User: The target is the DUF4440 domain-containing protein from Mesorhizobium sp., and the nanobody (VHH) covers a mostly helical surface of it, where oily patches sit among charged side chains. These are the starting sequences, each numbered sequentially along its own chain rather than by an antibody scheme.
Target: MLKDDRVTEMLASWRDYFNQRLPDLLLDLYSTDATFFGTSKSGLHRGASEIRSYFPSTYEVSFREWDVIPVASDSLLVIGTYVFGKDQPGGRDQLPARFSFVLRMDGGRLRILHHHSSLEPDG
Starting nanobody: QVQLVESGGGLVRTGGSLRLSCAASGSISSIALSKWYRQAPGLQREWIATIGRYLPDVYASSVEGRFTGSRENEETVYLYLNNLEPEDTAVYYCEVTFLSDLGSYWGQGTQVTVSS

This is the structural model for those sequences.
């Protein structure tokens, strides 16, 4: 299992901006040419405007575990799981999901080039 | 056991400066992010800054240009408060996330009081 401090910081920031409903800061983590398959809406979102329209969410996210896979000199693949949760009458909804981030160095920092999110299948 | 100690608050006149400190001890993990909040009496807690290692620091518009964060080392971060105004009077809190995991830890807060 490969650790990367930049990835840890990225995931912490993604969680924080998602949970604080700060979609403009969340979008700053993405490349301007990024693509996104979201958990709850069909279709591929391309570029800043379409990705921005996906957020904010009414859920909160918690990352569970992840691995970092170097894929090129300037790019990393991050694979893992997170859980989306939301309090509702009668209890808390929990939606376990899988994610992949392709991160690329851009302007001296890692940015999300692609984000794929899908629900964990029923076991 | 991780402990987080905030310090550097106090009483200062309008236009003055303070340096807040947020220091972690116990665990050997390094700080990934420090987030700063403040809460004035009767108001909701307000995010004011996020200080990272690899990502740009970000500030709320109410403090941008006056407050600056920095990392002293792997376990200590500072928030410099400049050109303070009475509206900056609040209890200031730091919340840190460590590189070893994504756990969040809070300090107890430090009082900043800005007199006219």
């Amino acid at each position: 299992m490969l650790k990367d401090d930049r990835v840890t910081e990225m995931l912490a920031s993604w969680r924080d901006y998602f949970n604080q409903r700060l979609p403009d800061l969340l979008l700053d983590l993405y490349s301007t040419d990024a693509t996104f398959f979201g958990t709850s809406k069909s279709g591929l979102h391309r570029g800043a405007s379409e990705i921005r329209s996906y957020f904010p969410s009414t859920y909160e996210v918690s990352f569970r575990e992840w691995d970092v896979i170097p894929v090129a000199s300037d790019s990393l693949l991050v694979i893992g799981t997170y859980v989306f949760g939301k309090d509702q009458p009668g209890g808390r909804d929990q939606l376990p999901a899988r994610f992949s981030f392709v991160l690329r160095m851009d302007g001296g920092r890692l940015r999300i080039l692609h984000h794929h999110s899908s629900l964990e299948p029923d076991g | 056991q991780v402990q987080l100690v905030e310090s550097g608050g106090g009483l200062v006149r309008t236009g003055g400066s303070l340096r807040l400190s947020c220091a972690a001890s116990g665990s050997i993990s390094s700080i990934a992010l420090s987030k700063w909040y403040r809460q004035a009496p009767g108001l909701q807690r307000e995010w004011i800054a996020t200080i990272g290692r690899y990502l740009p620091d970000v500030y709320a518009s109410s403090v941008e240009g006056r407050f600056t964060g920095s990392r002293e080392n792997e376990e200590t971060v500072y928030l410099y408060l400049n050109n303070l105004e009475p509206e900056d009077t609040a209890v200031y809190y730091c919340e840190v996330t460590f590189l070893s995991d994504l756990g969040s830890y809070w300090g107890q807060g430090t009082q900043v009081t800005v007199s006219s």
What does that surface offer a binder?

Expert: Its core is the target helix running from D5 to Y17. L11 and A12 give it an oily stripe, D5, E9 and D16 are acidic, and R6 and R15 are basic. L25 and D28 lie on a neighbouring helix, with W66, R109 and L110 on strands at the edge. In the starting nanobody, CDR1 places L33 on E9, A12 and S13, and K35 in a salt bridge with D16. CDR2 lays Y54 and L55 over the E9 region, and CDR3 sends L102 into the oily patch by W66. All structures and binding effects discussed here are computed predictions; none has been measured.

User: Step 1 makes two swaps together, A32L in CDR1 and L102I in CDR3. What do the old residues do?

Expert: A32 only grazes the target's E9. L102 is already buried against L11, A12, F63 and W66, and its backbone hydrogen-bonds to R15. The pair is predicted to be beneficial, so both swaps enter the baseline. L32 now packs on T8 and E9, while I102 keeps the R15 hydrogen bond and most of its oily contacts. The larger side chain at 32 probably helps by covering more surface, but the two swaps are never separated, so neither earns the credit alone.

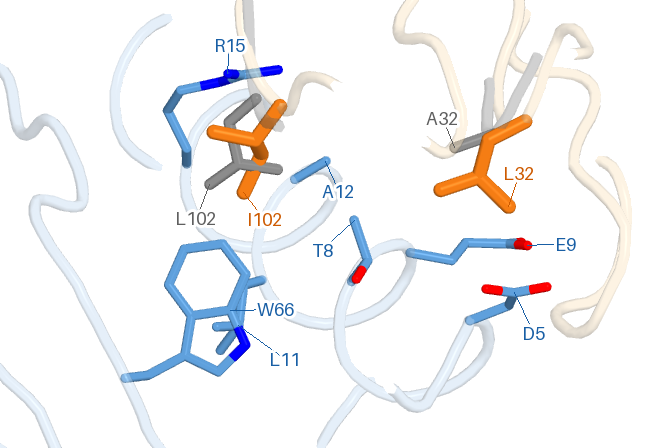
Close-up of A32L and L102I near the target's T8, E9, L11, A12, R15 and W66, with old side chains in gray, new ones in orange and target residues in blue. Each close-up shows one of several predicted models, with close polar atoms joined by dashes; a bond that most other predictions lack is treated as absent in the text.

User: Step 2 is G103Y, right beside I102 in CDR3. Does a big aromatic find anything there?

Expert: G103 makes only slight contact with the target's R15. The swap is predicted to be neutral, and the baseline stays put. Y103 touches R15 as lightly as glycine does. Nearby, S104 gains a hydrogen bond to R15 while Y37 loses one to Q20. The likely reading is that this side chain mostly misses the target, so its size matters little.

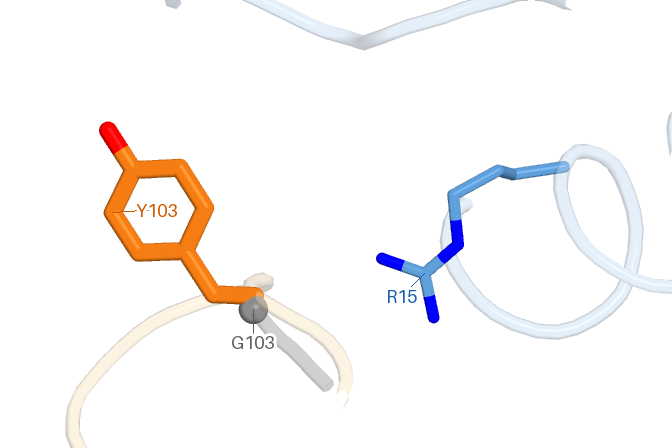
Close-up of G103Y beside the target's R15.

User: Step 3 returns to CDR1 with L32D, putting an acid where the baseline has leucine. What is at stake?

Expert: L32 packs on the target's T8 and E9. The swap is predicted to be strongly deleterious and is not kept. The model no longer settles on a trustworthy placement, so there are no new contacts to interpret. A plausible cause is charge: D32 would bring a negative group towards the acidic E9 and give up leucine's oily surface.

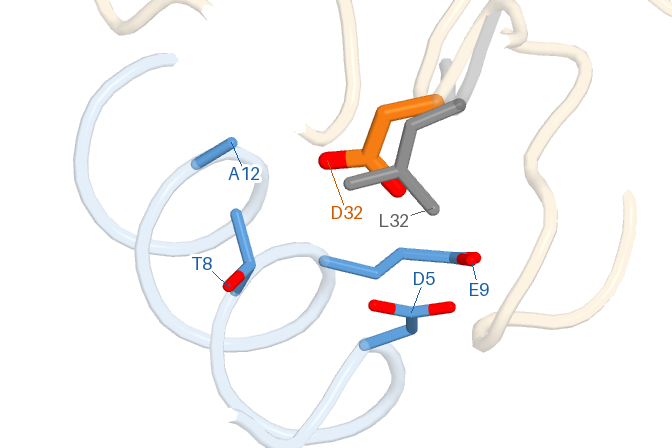
Close-up of L32D, laid onto the earlier design's pose, near the target's D5, T8, E9 and A12.

User: Step 4 is G52F, in CDR2. Is there room for a phenylalanine?

Expert: G52 has no side chain and just brushes the target's E9. Filling the spot is predicted to be strongly deleterious, and the baseline keeps its glycine. Here too the predicted complex loses its confident arrangement. Bulk is the likely problem, since a large ring replaces the smallest residue close to the target.

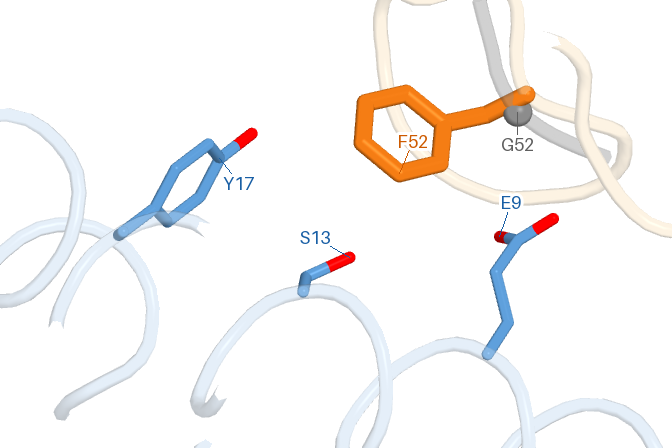
Close-up of G52F near the target's E9, S13 and Y17.

User: Step 5 is V58K, at the far end of CDR2. What does V58 hold?

Expert: V58 packs on the target's L25, with the acidic D28 in the same region. The swap is predicted to be beneficial, and K58 joins the baseline. The lysine still packs on L25 and adds a salt bridge with D28. Around it, T50 gains a hydrogen bond to Y17, and L55 now reaches M10. Opposite charges probably explain the gain, with the lysine's long carbon chain keeping the oily contact.

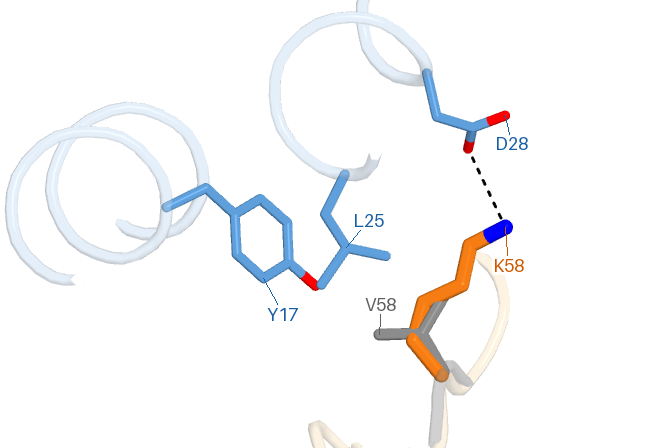
Close-up of V58K near the target's Y17, L25 and D28.

User: Step 6 tries similar logic in CDR3 with L99R. What is nearby?

Expert: L99 packs on the target's D5, an acid. Even so, the swap is predicted to be neutral, and leucine stays. R99 does form a salt bridge with D5, while T50 loses its packing on Y17. The contacts don't show why the new charge pair brings no net gain.

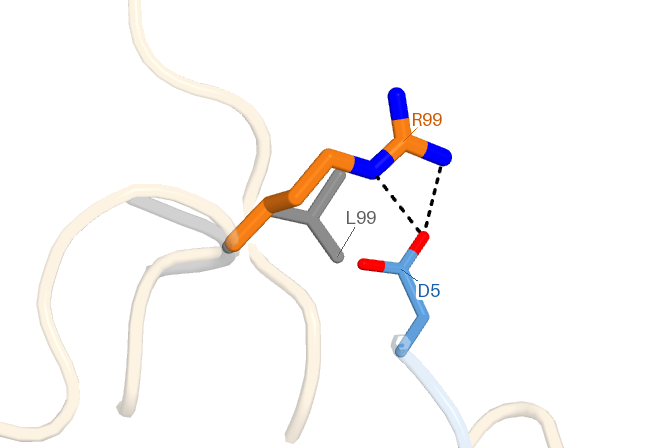
Close-up of L99R beside the target's D5.

User: Step 7 combines L32E in CDR1 with Y54N in CDR2. What do those two hold in the baseline?

Expert: L32 covers T8 and E9. Y54 packs on D5, R6 and E9, and its backbone hydrogen-bonds to E9. Together the swaps are predicted to be strongly deleterious, so neither is carried forward. No reliable pose remains. E32 would put a negative charge near E9, much as D32 does, and N54 gives up an aromatic ring; how much each contributes can't be told.

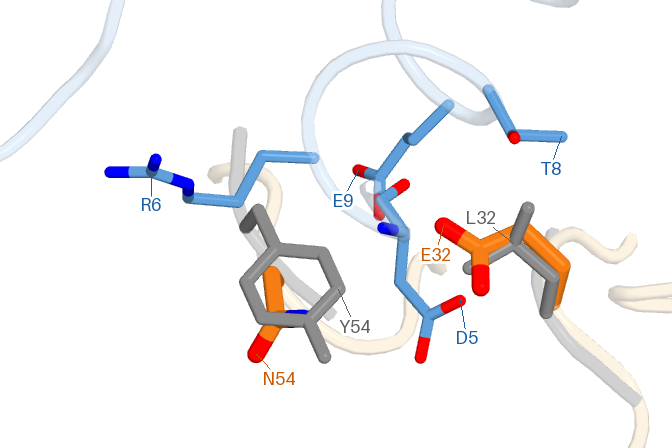
Close-up of L32E and Y54N, laid onto the earlier design's pose, near the target's D5, R6, T8 and E9.

User: Step 8 pairs Y54R with T97G, linking CDR2 and CDR3. What would be given up?

Expert: Y54 offers its ring to D5, R6 and E9, while T97 packs on A12 and hydrogen-bonds to R15. The pair is predicted to be strongly deleterious, and the baseline is unchanged. The model again fails to place the nanobody with confidence. T97G removes a side chain that touches the target, and Y54R swaps an aromatic for a charge near both acids and a base, so the blame can't be divided.

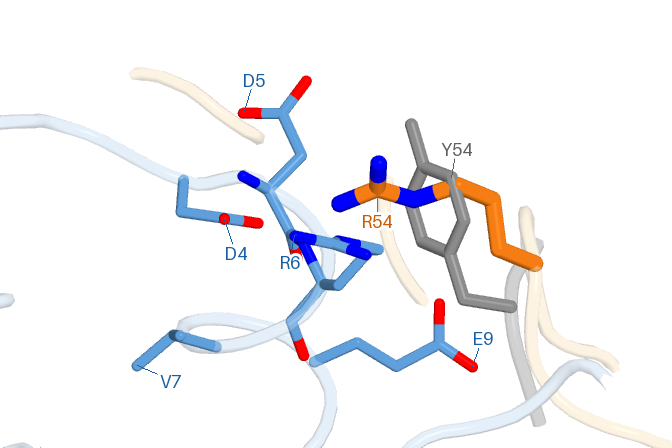
Close-up of Y54R, laid onto the earlier design's pose, near the target's D5, R6 and E9.

User: Step 9 is S104R, at the end of CDR3. What does the serine do?

Expert: S104 lies lightly against the target's R15. The swap is predicted to be deleterious, and serine remains. R104 packs on R15, but that sets two positive charges side by side, and their repulsion is the likely cost.

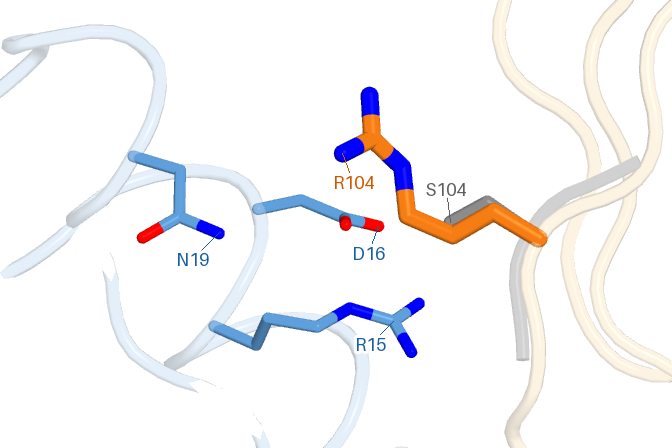
Close-up of S104R near the target's R15, D16 and N19.

User: Step 10 joins L55H in CDR2 to E95R in CDR3. What are the starting contacts?

Expert: L55 packs on E9 and M10 and makes a backbone hydrogen bond to E9. E95 sits near D16, an unfavourable match of like charges. The pair is predicted to be deleterious, and neither swap is kept. That comes despite new contacts: H55 hydrogen-bonds to E9 and to the backbone of L110, and R95 forms a salt bridge with D16. However, R95 also lies close to the positive R15, and T97 loses its hydrogen bond there. The contacts don't settle which swap costs more.

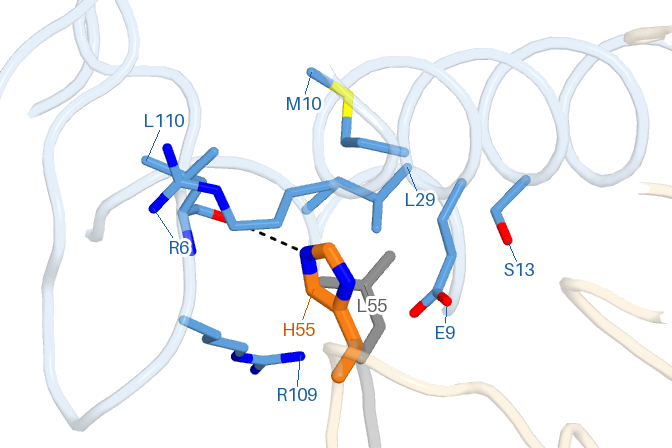
Close-up of L55H near the target's E9, M10, R109 and L110.

User: Step 11 is R53F in CDR2 together with S104T in CDR3. Does R53 use its charge?

Expert: Its listed contact is a backbone hydrogen bond to E9, not one from the side chain, and S104 barely meets R15. The pair is predicted to be strongly deleterious, so the baseline holds. F53 retains the backbone hydrogen bond and T104 still only skims R15, but T50 loses its contacts with Y17 and L55 its packing on M10. Those losses seem too small to explain the size of the drop, and the two swaps can't be separated.

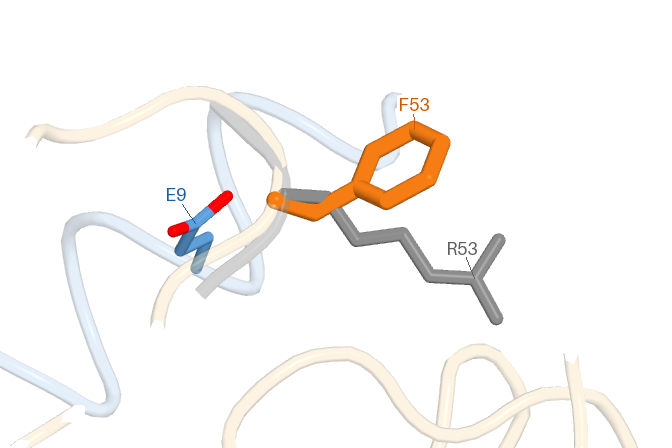
Close-up of R53F beside the target's E9.

User: Step 12 is L55P, this time alone. What does position 55 need to keep?

Expert: L55 supplies both oily packing on E9 and M10 and a backbone hydrogen bond to E9. Proline here is predicted to be strongly deleterious, and leucine stays. The model finds no dependable pose. Proline is smaller and stiffer, so it probably disturbs a stretch of CDR2 whose backbone matters.

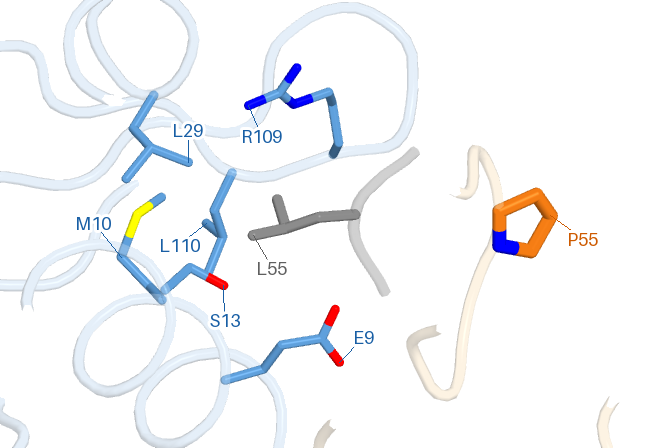
Close-up of L55P, laid onto the earlier design's pose, near the target's E9, M10, R109 and L110.

User: Step 13 is G103D, an acid near a basic residue. Does the charge count?

Expert: G103 barely meets R15, as before. The swap is predicted to be neutral and is left out. D103 comes no closer to R15 than a light touch, although S104 gains hydrogen bonds to R15 and D16. Opposite charge probably counts for little when the side chain doesn't engage its partner.

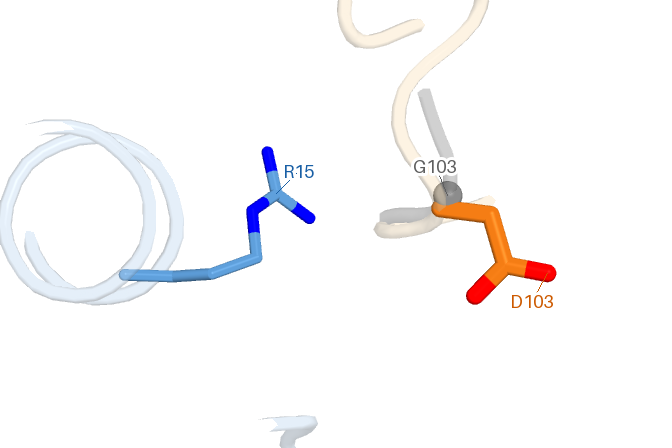
Close-up of G103D beside the target's R15.

User: Step 14 makes P56R in CDR2 and L99I in CDR3. What do the originals touch?

Expert: P56 packs on the target's R109, and L99 on D5. Together the swaps are predicted to be deleterious, and both are dropped. R56 still packs on R109, while I99 only grazes D5 and T8. A second positive charge beside R109 and the thinner contact at 99 are both possible costs, but no trial isolates either.

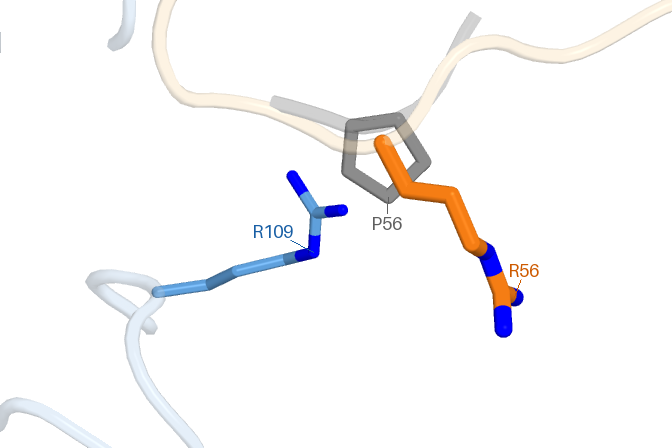
Close-up of P56R beside the target's R109.

User: Step 15 is G103A, the smallest change yet at that position. Does it register?

Expert: The glycine's touch on R15 is slight. The swap is predicted to be neutral, so the baseline keeps G103. A103 touches R15 just as lightly, and S104 gains a hydrogen bond to it. As with tyrosine and aspartate, the side chain at 103 appears to have little to work with.

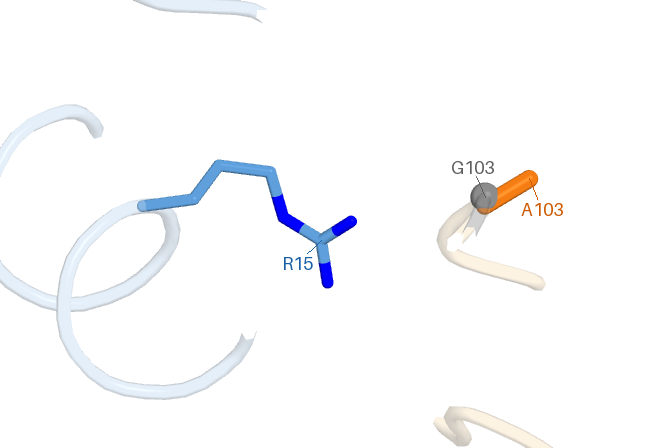
Close-up of G103A beside the target's R15.

User: Step 16 is I102Q, replacing an oily residue with a polar one. What surrounds I102?

Expert: I102 sits among L11, A12 and W66, and its backbone hydrogen-bonds to R15. The swap is predicted to be strongly deleterious, and isoleucine stays. Q102 keeps only its packing on W66, losing L11, A12 and the R15 hydrogen bond. A polar side chain is probably a poor match for this oily pocket.

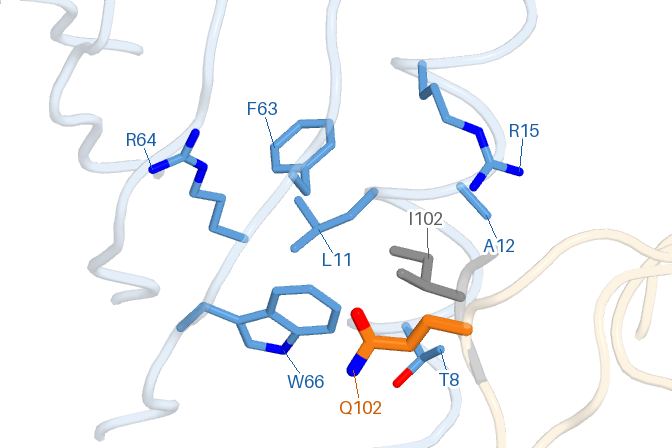
Close-up of I102Q near the target's L11, A12, R15 and W66.

User: Step 17 is G52T, far smaller than the phenylalanine tried earlier. Does position 52 accept it?

Expert: G52 only brushes E9. The swap is predicted to be deleterious, though less severely than G52F, and glycine remains. T52 does pack on E9, but T50 loses its hydrogen bond to Y17 and T97 its packing on A12. Even modest bulk here seems to cost more than it adds.

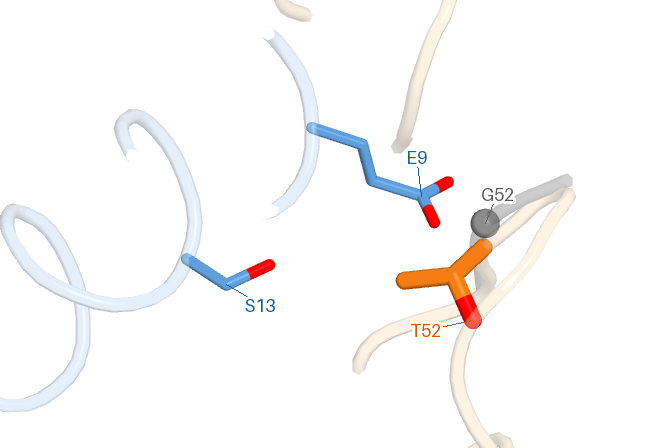
Close-up of G52T near the target's E9 and S13.

User: Step 18 is Y54W, one aromatic for another. Is any ring good enough?

Expert: Y54 packs on D5, R6 and E9, with its backbone hydrogen-bonded to E9. The swap is predicted to be deleterious, and tyrosine stays. W54 shows the same contacts, so they don't explain the loss; tryptophan's greater size is one possibility.

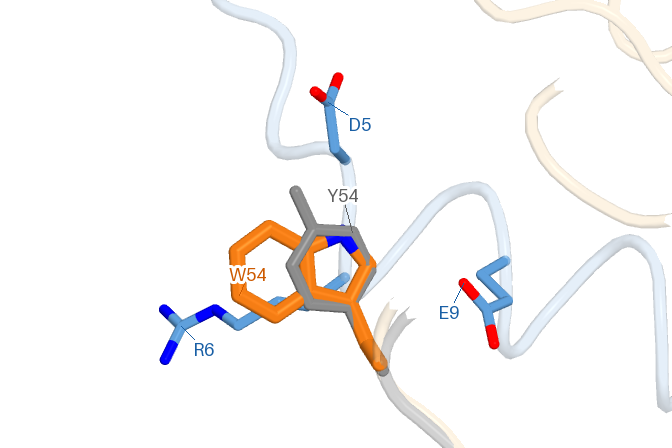
Close-up of Y54W near the target's D5, R6 and E9.

User: Step 19 is L33S, trimming an oily CDR1 residue to a small polar one. What does L33 cover?

Expert: L33 packs on E9, A12 and S13. The swap is predicted to be beneficial, and S33 enters the baseline. S33 itself touches only E9, but K35 gains packing and a hydrogen bond to S13, and E95 forms a salt bridge with R15. Some packing by T50, Y54 and L55 is lost. The smaller side chain probably gives its neighbours room for these polar contacts.

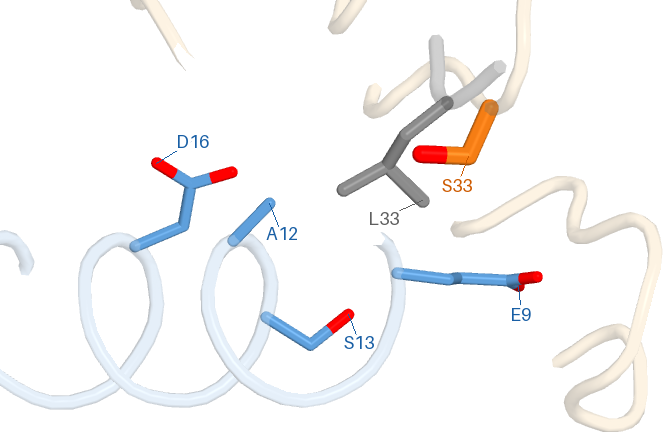
Close-up of L33S near the target's E9, A12, S13 and D16.

User: Where does that leave the best design?

Expert: The best design is this latest baseline, which carries A32L, L33S, V58K and L102I. It is predicted to be strongly beneficial relative to the start, with a confidently modelled interface.
Best nanobody: QVQLVESGGGLVRTGGSLRLSCAASGSISSILSSKWYRQAPGLQREWIATIGRYLPDKYASSVEGRFTGSRENEETVYLYLNNLEPEDTAVYYCEVTFLSDIGSYWGQGTQVTVSS

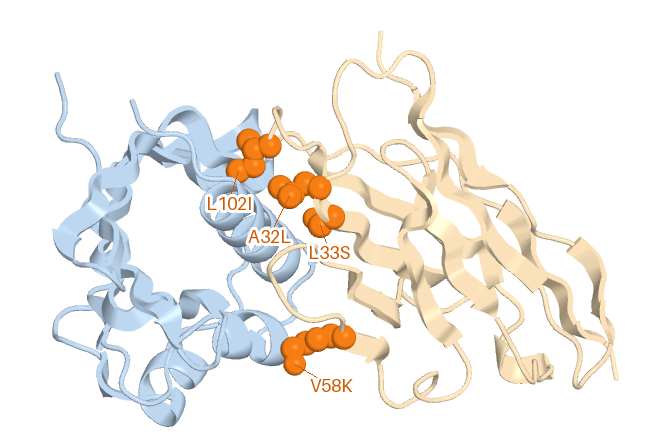
The whole complex, with the target in pale blue, the nanobody in pale orange and the side chains that differ from the start as orange spheres.

User: So what does this target want from a binder?

Expert: The predictions favor an oily centre ringed by matched charges. At 102, keep an oily side chain for L11, A12 and W66; glutamine fares badly. At 32, leucine suits T8 and E9, and both acids do poorly, though glutamate is tried only alongside Y54N. Position 33 favors small, polar serine over leucine, so more oil isn't always better.

CDR2 needs precision. Keep glycine at 52, tyrosine at 54 and leucine at 55. Both larger residues at 52 lose ground, as do tryptophan at 54 and proline at 55. The other swaps at 54 and 55 also do poorly, but only in pairs.

For charge, lysine at 58 answers D28, and K35, never varied, pairs with D16. Avoid arginine at 104, beside R15. A new salt bridge isn't a guaranteed gain, as L99R shows. Position 103 tolerates tyrosine, aspartate or alanine without benefit, so it is a poor place to seek improvement. Positions 53, 56, 95 and 97 change only in pairs, which leaves their own preferences open.